The target was subunit H of the archaeal ATP synthase, or possibly one domain of it, and the binder was an 88-residue helical minibinder.

Target sequence: MIDEHDFVEEIARVKQAEAEKEKIIFGAKKDAEKILSNASADAKSINEKAMDSAKKAEDSVLEKIRRETEAEEKKILSNAKKEAEKILSMPVPRSAVKKIVQEFGV

Starting binder: GAIEFAKNVVKNFAKGLVELAMSGLTIKEAIDGAQELLKNARKELFKELEKQVKKGGKEAAKNTEAIKKNLKLLLKKYKKFIRILIHS

Computed backbone of the complex, before any changes:
Amino acid sequence: MIDEHDFVEEIARVKQAEAEKEKIIFGAKKDAEKILSNASADAKSINEKAMDSAKKAEDSVLEKIRRETEAEEKKILSNAKKEAEKILSMPVPRSAVKKIVQEFGV
Amino acid sequence: GAIEFAKNVVKNFAKGLVELAMSGLTIKEAIDGAQELLKNARKELFKELEKQVKKGGKEAAKNTEAIKKNLKLLLKKYKKFIRILIHS
Repeated sequence: MIDEHDFVEEIARVKQAEAEKEKIIFGAKKDAEKILSNASADAKSINEKAMDSAKKAEDSVLEKIRRETEAEEKKILSNAKKEAEKILSMPVPRSAVKKIVQEFGV
Repeated sequence: GAIEFAKNVVKNFAKGLVELAMSGLTIKEAIDGAQELLKNARKELFKELEKQVKKGGKEAAKNTEAIKKNLKLLLKKYKKFIRILIHS
């Protein structure tokens, strides 16, 4: 038969084991919360970097088009200046006016 | 819409080229005037291009391509104008 003293000791051992289990579970929950918090922060950082990369890609596309357009304009003008050097001070010929009206007119 | 705007910029550029040709200018003055018209037209198209690129999405991508085609068309018309002035 279990005396009163032995019964009390057994209850104390059960309560201690339950307290240790609760500490382990609490610690695991805290670790899980930290993992989720870090994952959330990482996801936000990845999103911000992706948005920044998209912005840089947009700017790169616009700058490339700008540079290509300006380079072609410069080339057209440079070639025109070379070919037209002797005639630049002459008035626009009537034949050119007629062709321009035909090409670009309504 | 963006496509109609881009087409109107090119149309107005072409009208400006006709006006330059009819203005009694020297060839140099006509070329300089055309360069200024091109710069203004490029500026207008680039503002709209920037707006579409920032907007994003399928419709904006379609508009972006249309604007790029009209930028190329501006340069083609500018080159043709110059060639007519010089080779006439």

The site ran along a target helix from Glu58 to Ala84, through a loop, and onto a shorter helix bearing Ile100, Val101 and Phe104. All structures and binding changes here were computed from modelled interfaces, not measured. Each design applied swaps to the best binder so far, the incumbent.

The first design swapped Leu38 to Ser in the binder's second helix, where the leucine lay against the target's Glu73. With serine in place, the target was predicted to be engaged about as well as before, so the starting binder stayed the incumbent. The new hydroxyl hydrogen-bonded to Glu73, but the binder's Arg42 lost its salt bridge to the target's Glu70, and the two effects may have cancelled.

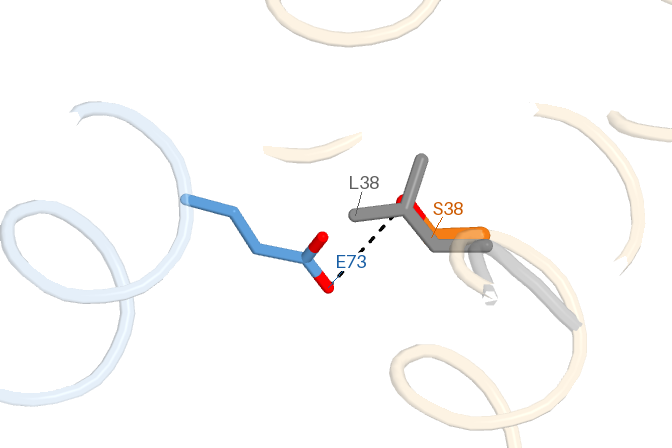
Leu38 to Ser beside the target's Glu73, with the old side chain gray, the new one orange and the target blue. Throughout, dashed lines are the polar contacts of just the one model drawn; some don't hold up in repeat predictions, and the text doesn't count them.

Next came Lys80 to Glu and Ile82 to Val in the third helix. The lysine had touched the target's Glu103 and Phe104, and the isoleucine its Ala80. Predicted binding was diminished, and the pair was dropped. No reliable complex emerged. An acid might repel Glu103 and a valine might fall short of Ala80, but neither swap could be blamed alone.

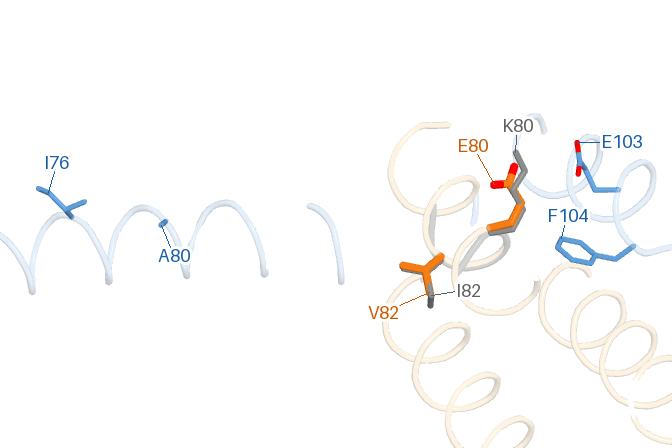
Lys80 to Glu and Ile82 to Val, with the target's Ile76, Ala80, Glu103 and Phe104.

In the first helix, Met22 to Lys replaced a side chain resting on the target's Val101. The swap was predicted to be neutral and was not kept. Lysine still reached Val101, probably because its hydrocarbon stem could stand in for methionine.

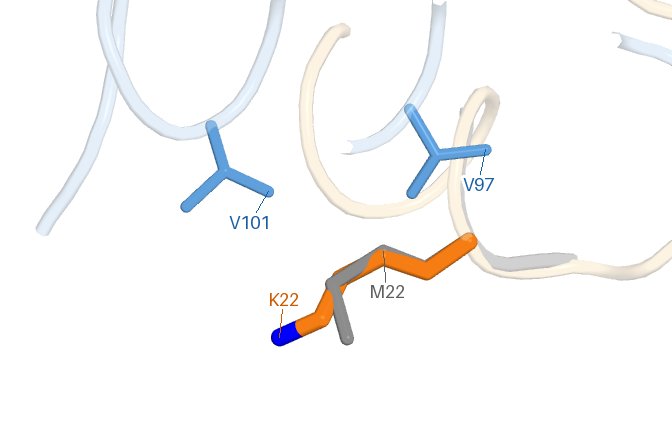
Met22 to Lys near the target's Val97 and Val101.

One turn away, Val18 to Phe enlarged a residue touching the target's Val101 and Phe104. The model marked this as probably a neutral change, and valine stayed. The ring additionally reached the target's Gly105, but the binder's Ala14 slipped off Phe104 and its Ile84 off the target's Glu103. Extra bulk seemed to trade some contacts for others.

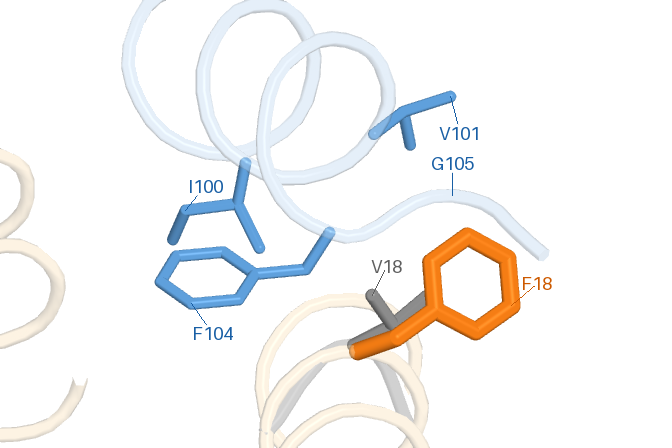
Val18 to Phe, with the target's Ile100, Val101, Phe104 and Gly105.

Another design combined Phe46 to Leu, in the second helix, with Tyr78 to Leu, in the third. The phenylalanine had covered the target's Leu62, Ile65 and Arg66, and the tyrosine had met its Ile76. Predicted affinity was higher, making this the incumbent. Leu46 retained only Arg66, while Leu78 kept Ile76. Elsewhere, the binder's Gln35 gained a hydrogen bond to the target's Glu73 and its Leu75 reached Ile76, although its Arg42 lost the bridge to the target's Glu70. Smaller side chains may have let the helices settle differently, with the credit belonging to the pair.

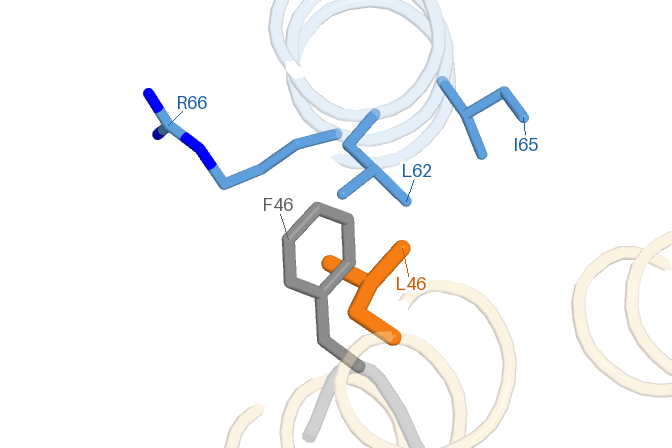
Phe46 to Leu beside the target's Leu62, Ile65 and Arg66.

Leu25 to Met and Leu46 to Ala followed. The binder's Leu25, in a loop, hydrogen-bonded backbone to backbone with the target's Val92, while Leu46 touched the target's Arg66. After these swaps, the binder was predicted to hold on about as tightly as the incumbent, which remained. The backbone bond survived and Ala46 made no consistent contact, suggesting that neither leucine side chain was essential.

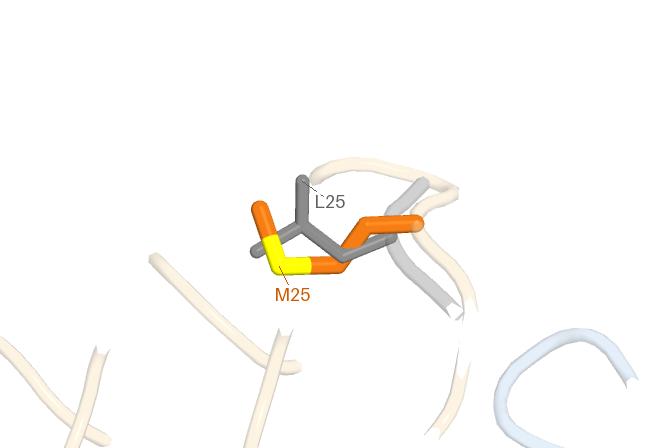
Leu25 to Met, with no target residue close enough to be drawn.

Gln35 to Phe altered a second-helix residue that hydrogen-bonded to the target's Glu73 and lay against its Leu77. With phenylalanine there, modelled engagement was worse, and the swap was discarded. The binder could not be placed with confidence. A rigid ring without a hydrogen-bond donor plausibly suited this partly charged surface poorly.

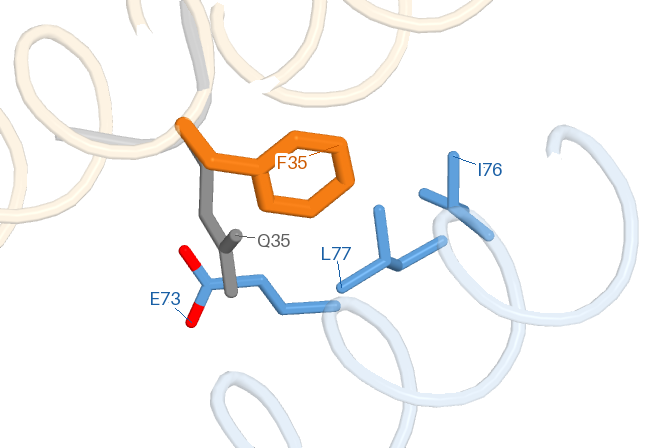
Gln35 to Phe, with the target's Glu73, Ile76 and Leu77.

Near the end of the third helix, Leu85 to Trp changed a residue nestled against the target's Val92 and Ile100. The mutant's predicted binding was reduced, so leucine stayed. Its pose was uncertain, but the large indole may have been too much for the corner between the target's loop and short helix.

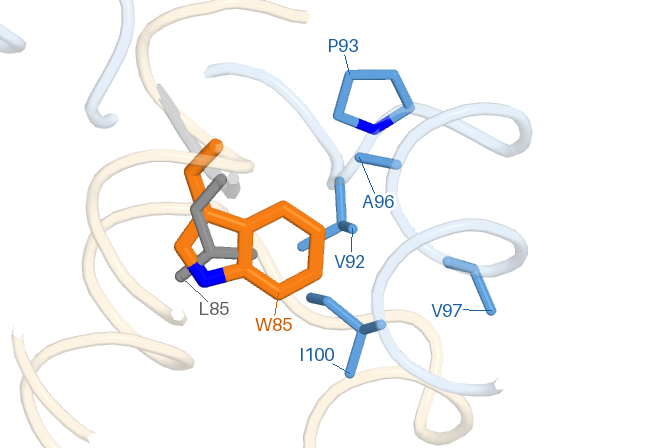
Leu85 to Trp among the target's Val92, Pro93, Ala96, Val97 and Ile100.

Leu78 to Gly removed the binder side chain resting on the target's Ile76. This was predicted to be detrimental and was rejected. No dependable pose was found. Both tyrosine and leucine had covered Ile76, whereas glycine offers no such surface and tends to destabilize helices, either of which could explain the loss.

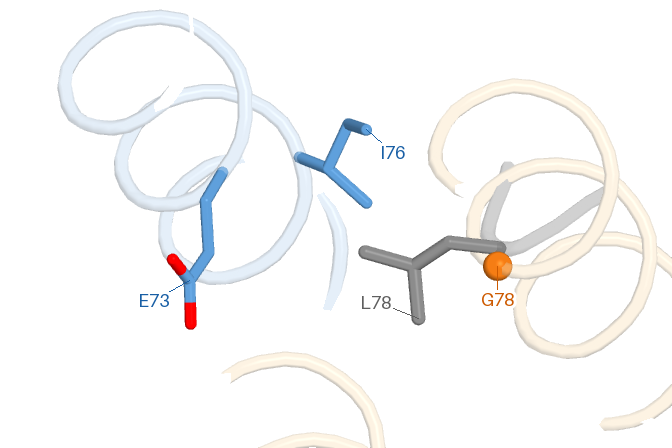
Leu78 to Gly near the target's Glu73 and Ile76.

Val18 to Met was then paired with Arg42 to Tyr. The valine touched the target's Val101 and Phe104, while the second-helix arginine lay against its Glu70 and formed a salt bridge with its Glu73. The computed verdict was a far worse binder, and both swaps were dropped. The model gave no trustworthy arrangement. Since position 18 had tolerated phenylalanine, the lost positive charge was the likelier cause, though it was not isolated.

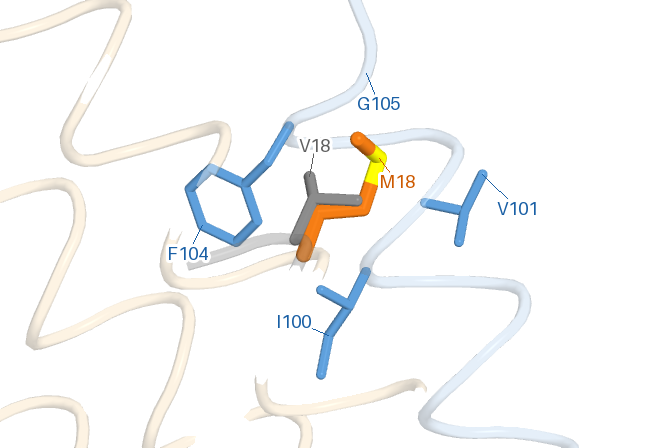
Val18 to Met, with the target's Ile100, Val101, Phe104 and Gly105.

Leu38 to Ser returned, now in a binder carrying Leu46 and Leu78, where Leu38 still lay against the target's Glu73. Affinity came out higher in the prediction, and this design became the incumbent. Serine only grazed Glu73, but the binder's Asp32 gained a salt bridge to the target's Lys81, and its Arg42 and Val53 reached the target's Thr69 and Leu62, respectively. A few other contacts lapsed. The benefit seemed to come from reseating the helix, and it showed that a neutral swap can be worth retesting in a new background.

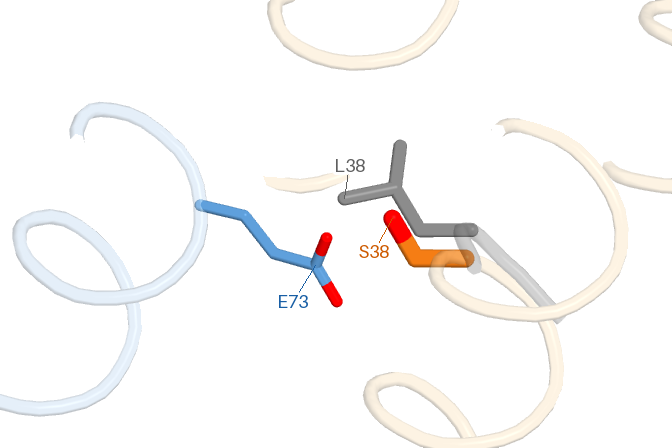
Leu38 to Ser next to the target's Glu73.

Leu17 to Ala shortened a first-helix residue touching the target's Phe104. Afterwards, the modelled grip was about as tight as the incumbent's, and leucine was retained. Alanine still met the ring, suggesting that the contact did not need a long side chain.

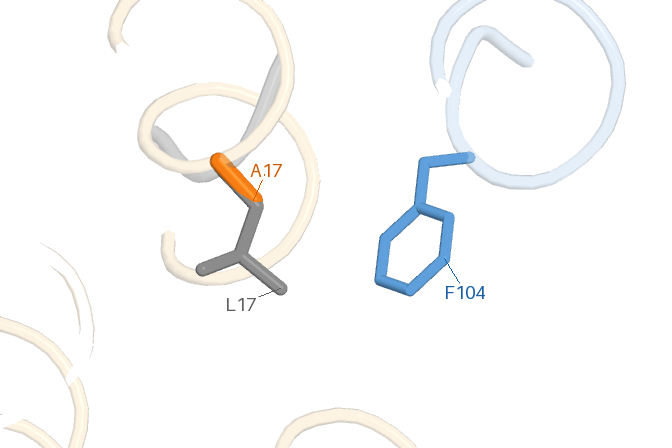
Leu17 to Ala beside the target's Phe104.

Ile86 to Phe changed a third-helix residue set against the target's Ala80, Glu83 and Ala84. With this swap, the target was predicted to be engaged far worse, and the incumbent stood. No convincing complex formed in the model. Alanines let a neighboring helix approach closely, so a ring may have wedged the two apart.

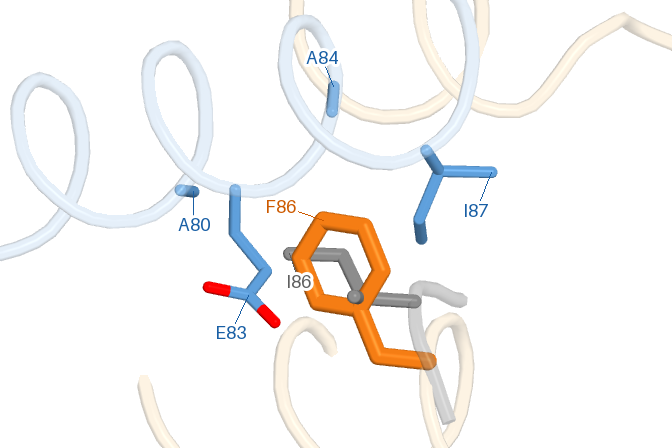
Ile86 to Phe, with the target's Ala80, Glu83, Ala84 and Ile87.

Ser38 to Leu and Leu46 to Phe together restored starting residues, replacing a serine that brushed the target's Glu73 and a leucine on its Arg66. Computed binding was diminished, so the reversal was dropped. Leu38 leaned on Glu73 and Phe46 added the target's Ile65, but the binder's Asp32 lost its bridge to the target's Lys81. Larger residues apparently gained local contact at a cost elsewhere along the helix.

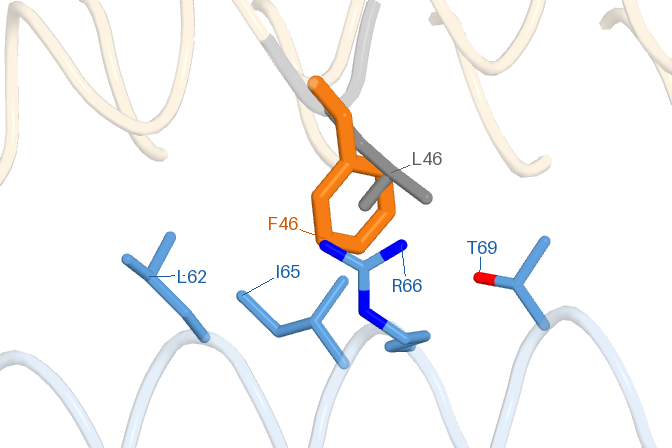
Leu46 to Phe, with the target's Leu62, Ile65, Arg66 and Thr69.

The next design made Leu75 to Arg and Lys80 to Asp in the third helix. The leucine had touched the target's Thr69, Glu72 and Glu73, and the lysine its Glu103 and Phe104. The pair was predicted to harm binding and was not adopted. Arg75 formed a salt bridge with Glu72 and touched the target's Ile76, but left Thr69 and Glu73. Asp80 kept only Phe104. Repulsion from Glu103 would fit both designs with an acid at position 80, though each carried another swap.

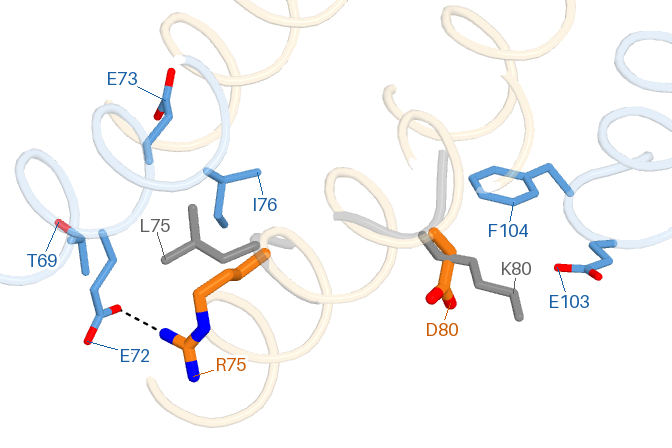
Leu75 to Arg and Lys80 to Asp, with the target's Thr69, Glu72, Glu73, Ile76, Glu103 and Phe104.

Arg42 to Phe came with Phe81 to Leu. The arginine had touched the target's Thr69 and Glu70 and bridged to its Glu73, while the third-helix phenylalanine lay on its Ile100 and Phe104. The model rated this a far worse binder, and the incumbent stayed. Leu81 kept both partners, and Phe42 touched Thr69 and Glu73 but could form no salt bridge. Suspicion again fell on the lost arginine, although the smaller residue at 81 may have contributed.

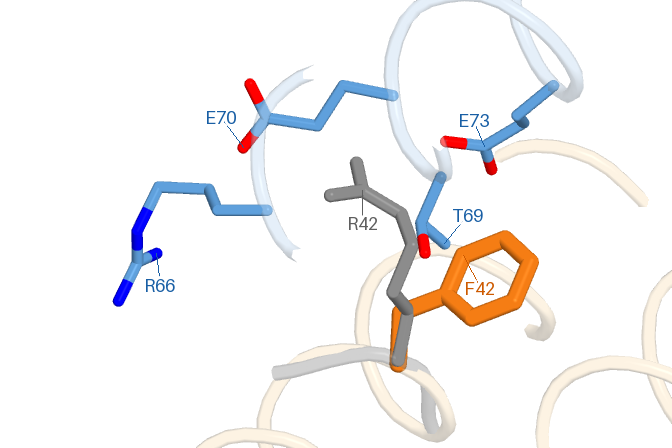
Arg42 to Phe, with the target's Arg66, Thr69, Glu70 and Glu73.

Leu25 to Gly stripped the side chain from the loop residue whose backbone bonded to the target's Val92. Predicted affinity was higher, and the design became the incumbent. The bond persisted and the binder's Thr26 regained the target's Met90, while its Leu85 and Ile86 lost the target's Ile100 and Glu83, respectively. These contacts did not explain the gain. Glycine may have eased the turn by allowing backbone angles unfavorable to leucine or methionine.

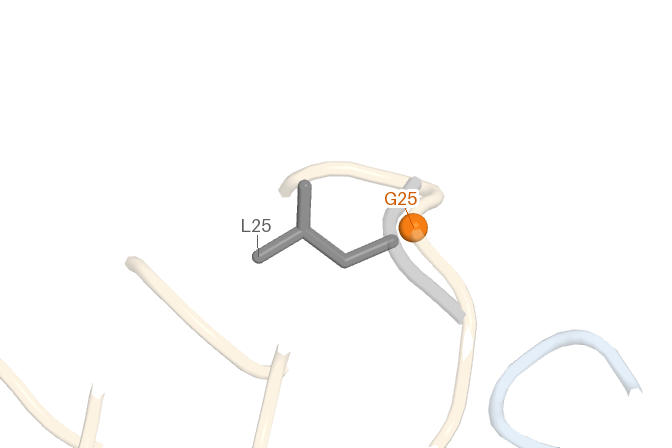
Leu25 to Gly, with no target residue near enough to appear.

That design was the best overall, predicted to bind far better than the start and with a confidently modelled interface. It carried Leu25 to Gly, Leu38 to Ser, Phe46 to Leu and Tyr78 to Leu.

Final binder: GAIEFAKNVVKNFAKGLVELAMSGGTIKEAIDGAQELSKNARKELLKELEKQVKKGGKEAAKNTEAIKKNLKLLLKKLKKFIRILIHS

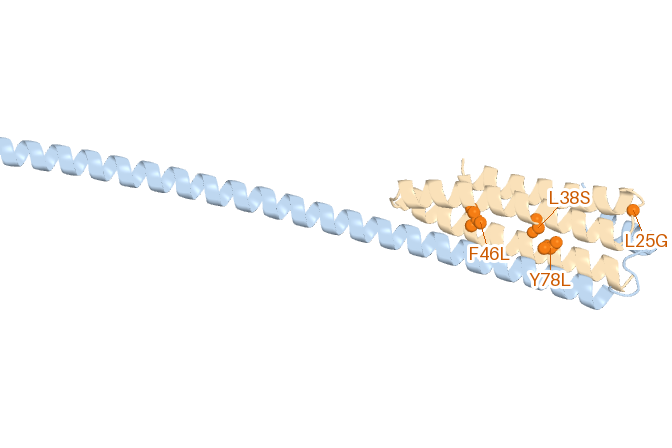
The whole final complex, with the target pale blue, the binder pale orange and the side chains that differ from the start as orange spheres.

The predictions favored a binder that met the target's hydrophobic patches with moderately sized side chains. Binder Leu78 covered the target's Ile76, binder Ile82 and Ile86 lay on its Ala80, and binder Leu85 met its Val92. Binder Val18, Phe81 and Ile84 lined the short helix around the target's Ile100 and Phe104, with some latitude at binder positions 17, 18 and 22. The target's loop was held by backbone hydrogen bonds from binder residues 25, 27 and 28, with glycine preferred at 25.

Charged target residues appeared to want complementary partners: binder Arg42 and a small, polar Ser38 at Glu73, binder Asp32 and Gln35 at Lys81, and binder Lys80 near Glu103. The predictions argued against large rings at binder positions 35, 85 and 86, glycine at 78, and restoring the bulkier residues at 38 and 46 together. On the evidence of paired swaps only, they also discouraged an acid at 80 and an aromatic in place of Arg42.